Designing a minibinder against an Acinetobacter phage head morphogenesis protein

The surface this binder covers runs from the target's N-terminal segment, across a helical face, to the exposed edge of its C-terminal strand, and it mixes methionines and aromatic rings with long charged side chains. The target is a phage head morphogenesis domain-containing protein from Acinetobacter, and the binder has 64 residues. Nothing here has been tested at the bench: all structures and effects on binding are computed.

Target sequence: MSLGITPSPEMEKEELKVIDTFIKTYVKKLQEYESFNHSKAKEVTKLLKENLEPFERKDTKKLLNYGEPLTAQQKRDLEINTRLKVNTGFLSFINTESIDKTDLFAFITEAEFYARARAWSEREINRAKKFKSTLRLTVDKESCPNSISEDGTYTTKNAPLLPLPTCGNKCMCMYFTEVSF

Starting binder: MKKYSFLFLIFLAERGVAGDVTVSDLFDPDNLKEAMKKLLGTEEAKKLEKEYTPDVLRKYYFGR

Predicted starting complex, target first:
Amino acid sequence: MSLGITPSPEMEKEELKVIDTFIKTYVKKLQEYESFNHSKAKEVTKLLKENLEPFERKDTKKLLNYGEPLTAQQKRDLEINTRLKVNTGFLSFINTESIDKTDLFAFITEAEFYARARAWSEREINRAKKFKSTLRLTVDKESCPNSISEDGTYTTKNAPLLPLPTCGNKCMCMYFTEVSF
Amino acid sequence: MKKYSFLFLIFLAERGVAGDVTVSDLFDPDNLKEAMKKLLGTEEAKKLEKEYTPDVLRKYYFGR
């Protein structure tokens, strides 16, 4: 939920942009996966626009919970492990012929991390432009071991959006906008 | 010249460390330097800086 803060008008404006960037990036990233049912891009966009809240974690639980749970018989008929919780609406977003049934949700999670990293890095870069300041990139060693050499200070002219090309598929790298006086 | 994360400044303003400084003051470039002086000049800010690194604040406000 809320972190117990009263957001300023400026933070609210930033947050609405973060949501917009997250949704656009998430849907665009999903299109890179054969396991995604590409005809459903607009429906995913609408679902996220209706359900993401400012100052809440940007996640895709609403996709997972879309529709009704499948019955055990429906899962048997589709050859899905009956112990998995799968909803009818969520399944409509999946190209089941292209997916490894043991990893039904992996690409959803990967797209979520990707979209968060892009949206948050965009926000920080925009803040640094406003303040004519620098960015401090903290590389997450566990998720992005191949990006460690990129850890450091960036200007707004040389700071790429995250994830970097060398980042893992669950990037947790982050910029922090620096200020001084 | 020492650099501070903007997130730390937001945290200080929200805690009321310097009672007349708001988060909105921080977002106005014309007010930023004076707001920083008021916040960072307090003994509470010096104490909090040791414990609330950018990574700690990120986890506190936004999670992983």

Every change is to the binder, and each design is built on and compared with the current lead, initially the starting sequence.

Design 1. K37I leaves predicted affinity about the same, so the start remains the current lead. Lysine and isoleucine both lie against target F181 from the binder's third helix, suggesting that this ring needs only some hydrocarbon beside it.

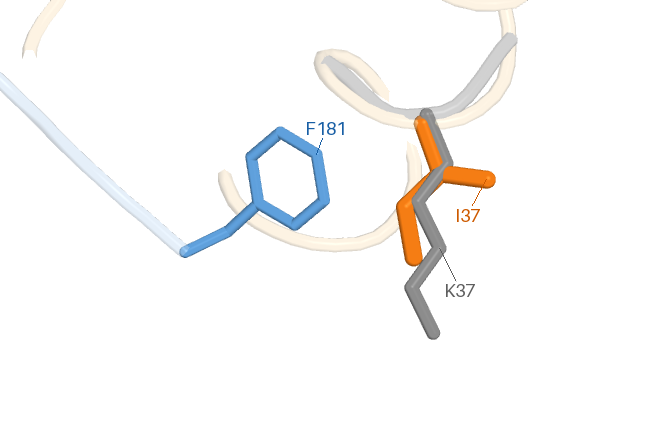
K37I beside target F181, with the old side chain gray, the new one orange and target residues blue. Each close-up shows one of several predicted models, with close polar atoms joined by dashes; a bond that most other predictions lack is treated as absent in the text.

Design 2. With Y60F, in the binder's last helix, predicted affinity holds steady, and the change is not kept. Tyrosine only grazes target L3, while phenylalanine rests against it, but the closer contact brings no evident benefit.

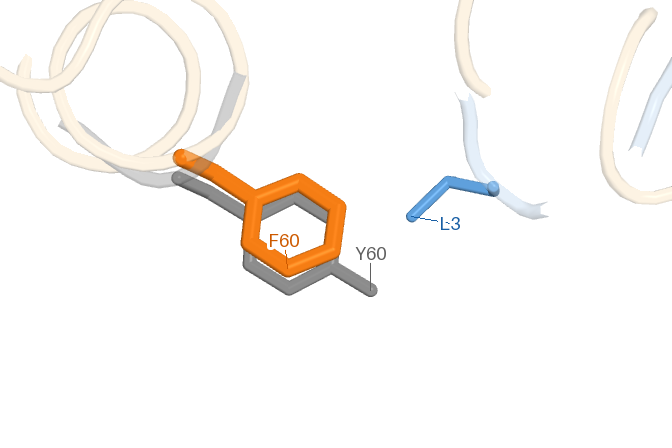
Y60F near target L3.

Design 3. K3L and R58Q go in together, and predicted affinity rises, making this the current lead. On the binder's strand, K3 gives up a salt bridge to target E178 and a hydrogen bond to T134, and leucine lies along target E178 and S180. In the last helix, glutamine keeps arginine's contacts with target M174 and F176 and adds a hydrogen bond to R123. Removing a positive charge near that target arginine may help, but neither change can be credited alone.

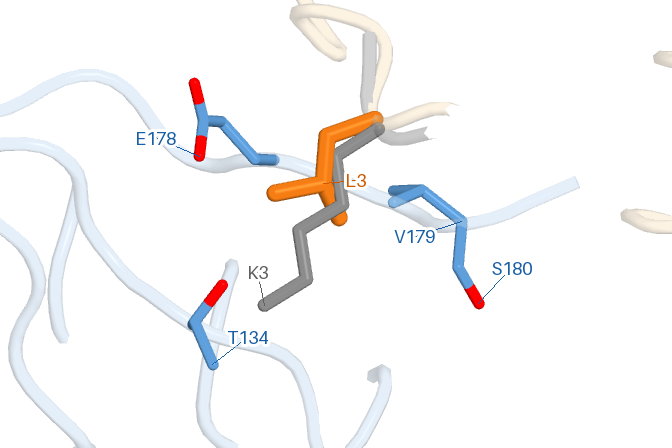
K3L with target T134, E178, V179 and S180.

Design 4. Pairing P29L with F62L makes predicted affinity fall sharply, and both are dropped. Proline in a binder loop touches target K130 and F131, whereas leucine retains only F131. Binder F62 sits against target E15, F55, W120 and R123, but its smaller replacement merely brushes target R57, R123 and M174, and the pose shifts. Lost loop rigidity, lost aromatic surface or both could be responsible.

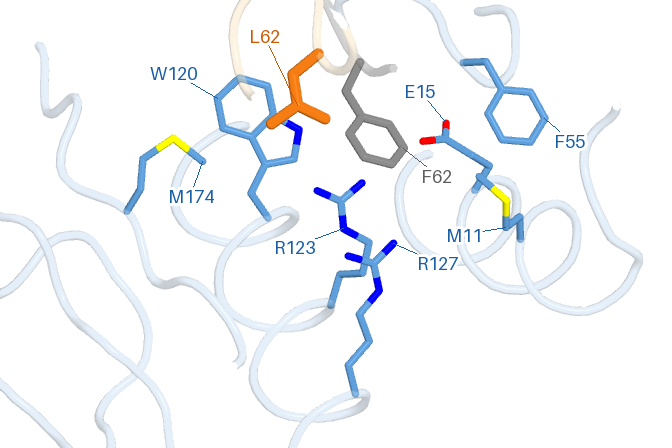
F62L among target residues including E15, F55, W120 and R123.

Design 5. M36G raises predicted affinity and joins the current lead. Methionine in the third helix contacts target V179 and F181, while glycine hardly reaches F181. However, binder L9 now meets that ring, and binder K33 meets both target residues. Glycine usually costs helix stability, but here it may let its neighbours settle closer to the target.

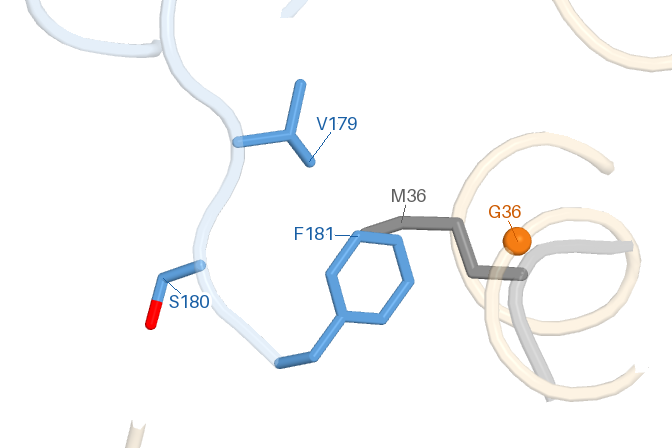
M36G beside target V179, S180 and F181.

Design 6. Predicted affinity falls steeply with F6L, so phenylalanine stays. At the start of the first helix, leucine preserves the backbone hydrogen bond to target T177 and the contacts with R127, F131 and T177, losing V179. Binder V23 and F27 also let go of target M11. A flat ring probably fills this site better than a branched side chain.

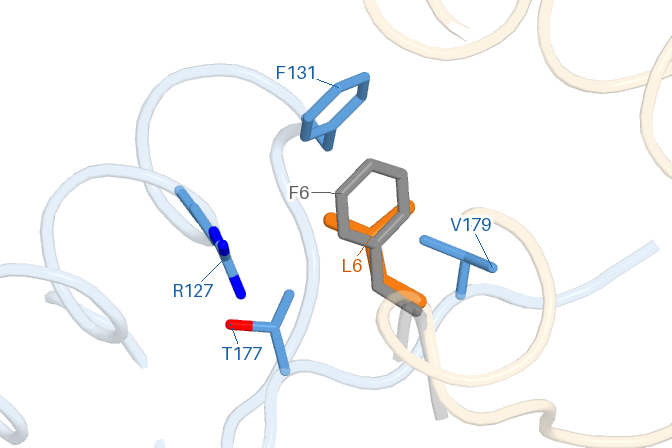
F6L with target R127, F131, T177 and V179.

Design 7. F62W brings a rise in predicted affinity and is carried forward. Tryptophan leaves the phenylalanine's site to lie against target R57, F113, R116 and M172, and it hydrogen-bonds to the M172 backbone. Binder L7 gains target W120 and F176, although binder Q58 loses its bond to R123. The indole plausibly suits this patch by offering both a hydrogen-bond donor and a broad face for arginines to lie on.

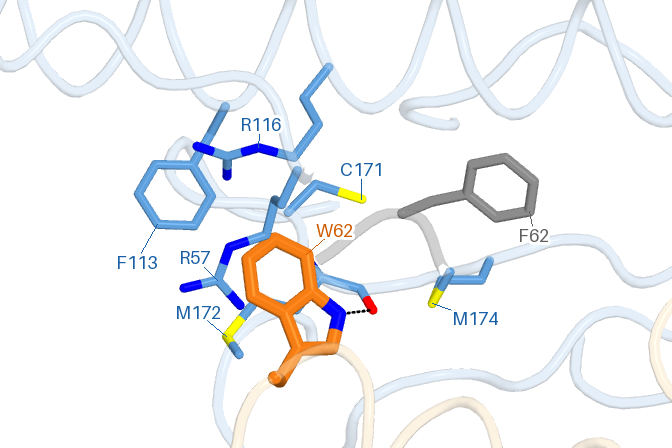
F62W, with the old binder laid onto the new pose, near target R57, F113, R116 and M172.

Design 8. On making Y61K, predicted affinity falls a long way, and the current lead stands. Binder Y61 by now rests among target R57, R116, W120 and M174, with a backbone hydrogen bond to R57. The lysine variant cannot be placed reliably, so its contacts are unknown. Swapping a ring for a positive charge beside arginines is a likely cause.

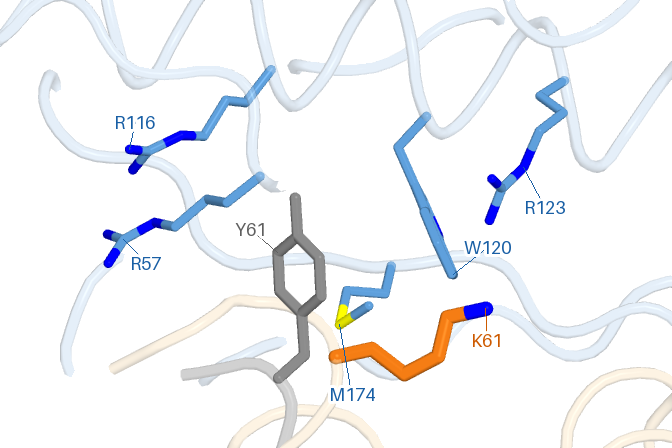
Y61K with target R57, R116, W120, R123 and M174.

Design 9. E14I causes a large fall in predicted affinity and is set aside. Glutamate in the first helix touches target I5, while isoleucine finds no lasting partner. The binder's strand also changes register, with its M1 and L3 pairing with the backbone of target F181 and V179 and its K2 losing F181. The contacts do not show how so distant a change causes this.

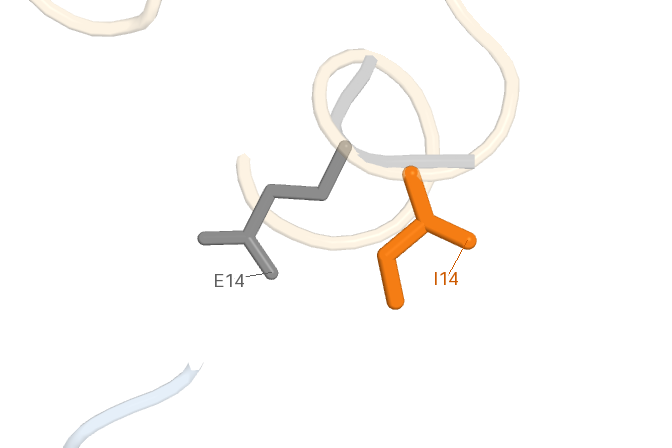
E14I, with the old binder laid onto the new pose and no target residue close enough to draw.

Design 10. G36A adds just a methyl group, yet predicted affinity falls heavily, so glycine remains. Alanine makes fuller contact with target F181, but binder L9 loses that ring and binder K33 loses its hydrogen bond to the target S180 backbone. Since glycine also outperforms methionine, a side chain here seems to obstruct the neighbouring contacts.

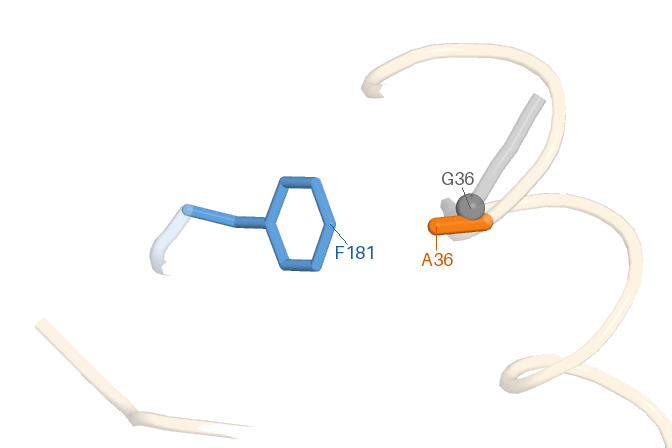
G36A beside target F181.

Design 11. F11W plus K33M sends predicted affinity far down, and neither is retained. Binder position 11 has no consistent target contact with either ring. In the third helix, methionine keeps target F181 but loses lysine's contact with V179 and its hydrogen bond to the S180 backbone. That loss could matter, though tryptophan might also disturb the binder's own fold.

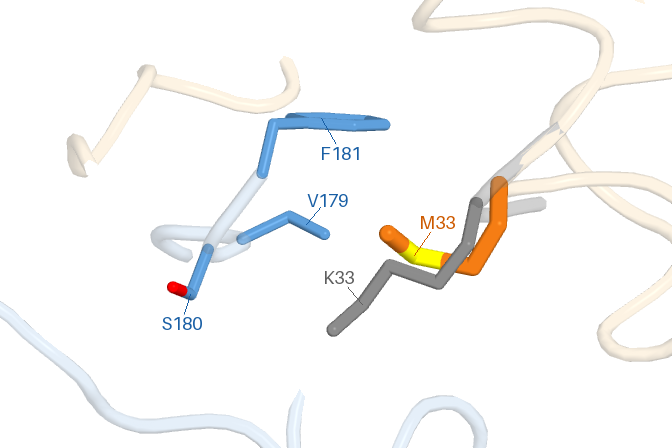
K33M with target V179, S180 and F181.

Design 12. For V23M, predicted affinity falls markedly, leaving the current lead in place. Valine in the second helix sits against target S8 and M11, and methionine trades S8 for I5. Binder I10 loses target M11, and binder S24 loses its hydrogen bond to target E10. The long, flexible side chain appears to unsettle this patch.

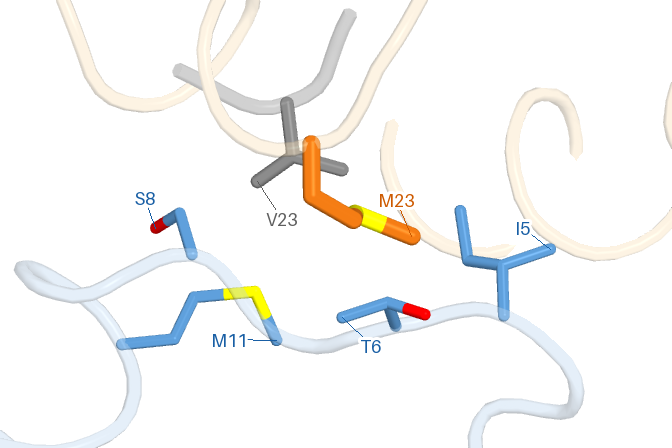
V23M with target I5, T6, S8 and M11.

Design 13. E14F produces a steep fall in predicted affinity and is discarded. Glutamate's contact with target I5 gives way to a complex too uncertain to interpret. With isoleucine also faring badly, this binder position may need polarity or glutamate's particular shape.

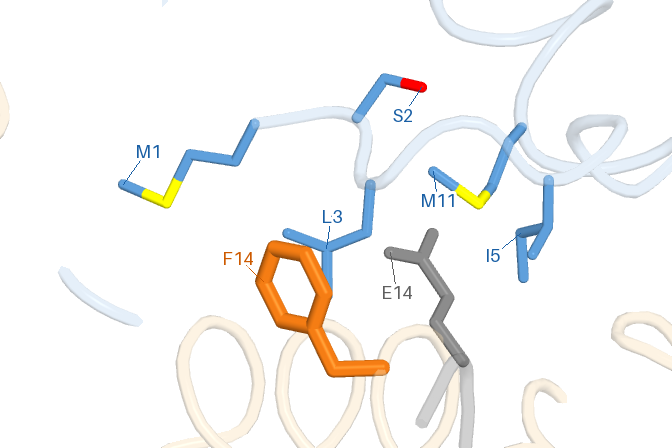
E14F, laid onto the earlier design's pose, near target M1, S2, L3, I5 and M11.

Design 14. Combining S24P and Q58L, predicted affinity falls substantially, and the pair is dropped. Proline touches target M11 but forfeits serine's hydrogen bond to E10, and it may strain the second helix. In the current lead, binder Q58 hydrogen-bonds to the backbone of target T138 and M172 while contacting T138, M174 and F176. Leucine keeps only M174. Either change could account for the decline.

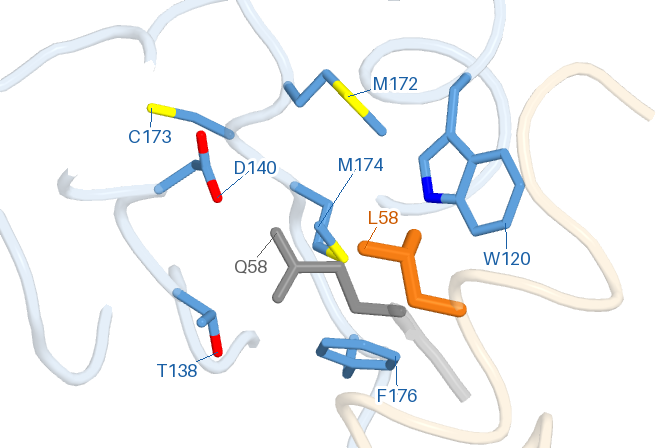
Q58L among target residues including T138, M172, M174 and F176.

Design 15. F6Y with Q58F also gives a large fall in predicted affinity, and neither carries forward. Tyrosine retains the existing contacts with target R127, F131 and T177. Phenylalanine at binder position 58 lies against target M172, M174 and F176 but cannot replace glutamine's hydrogen bonds. Their loss is a reasonable suspect, although the new hydroxyl at position 6 is not ruled out.

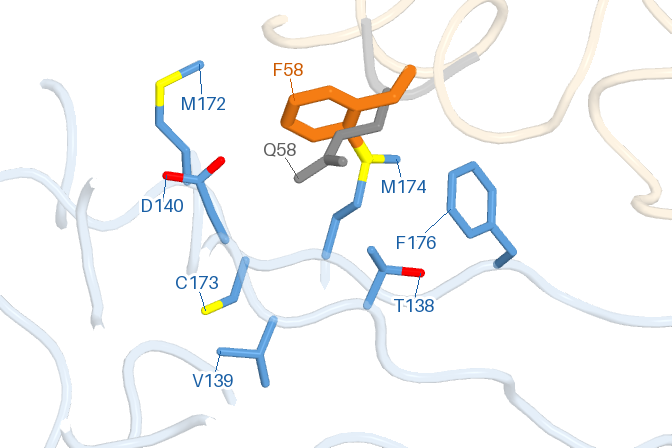
Q58F among target residues including T138, M172, M174 and F176.

Design 16. W62V makes predicted affinity fall, so tryptophan stays. Valine reaches only target W120, giving up R57, F113, R116 and M172 along with the hydrogen bond. This fits a preference for a large aromatic side chain at this end of the binder.

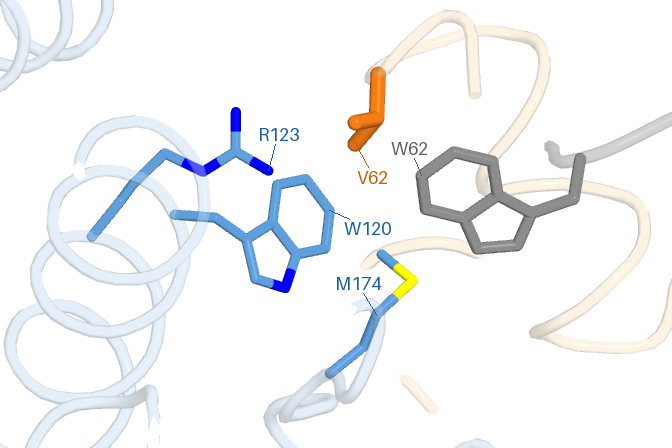
W62V, with the old binder laid onto the new pose, near target W120, R123 and M174.

Design 17. After V23I, predicted affinity is essentially unchanged, and the current lead keeps valine. Isoleucine contacts the same target residues, S8 and M11. Unlike methionine, it shares valine's branching near the backbone, which may be why it fits.

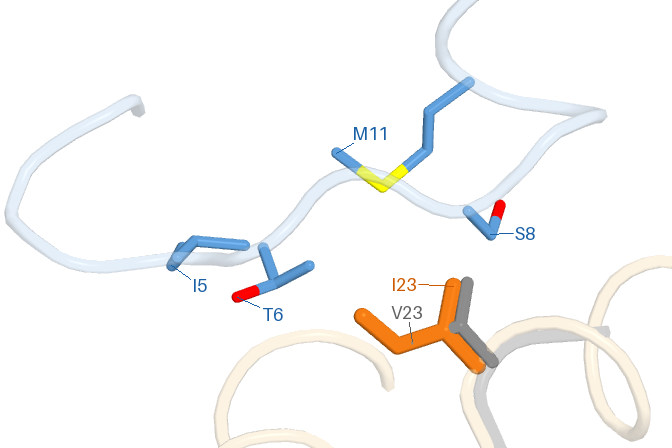
V23I with target I5, T6, S8 and M11.

The best design overall is design 7, which carries K3L, M36G, R58Q and F62W and has far higher predicted affinity than the start, with a confidently modelled interface.

Final binder: MKLYSFLFLIFLAERGVAGDVTVSDLFDPDNLKEAGKKLLGTEEAKKLEKEYTPDVLQKYYWGR

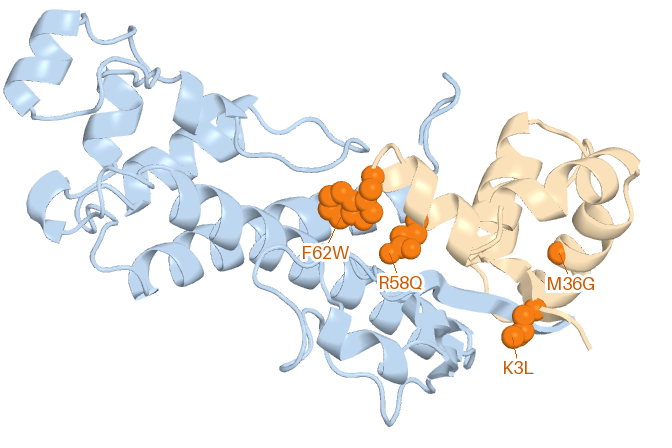
The whole final complex, with the target pale blue, the binder pale orange and side chains that differ from the start as orange spheres.

The predictions favor a binder that pairs its backbone with the target's C-terminal strand, through binder K2, Y4 and F6, and sets aromatic rings against the target's arginine-rich surface. That means phenylalanine at binder position 6 against target R127 and F131, tyrosine at 61 against R57, R116 and W120, and tryptophan at 62 against R57, F113, R116 and M172. Glutamine at 58, bonding to the target backbone, and leucine at 3 are favored as a pair, though their separate contributions are unresolved.

Around target F181, the predictions favor glycine at binder position 36, apparently making room for binder L9 and K33, while position 37 accepts lysine or isoleucine. Near the target's N-terminus, they favor valine or isoleucine at binder position 23 and glutamate at 14. The changes to avoid, on these predictions, are aliphatic or charged replacements for the key rings, alanine or methionine at 36, methionine at 23 and hydrophobic residues at 14. Removing the hydrogen bonds of binder S24, K33 or Q58 also looks risky, though each is tested only alongside another change.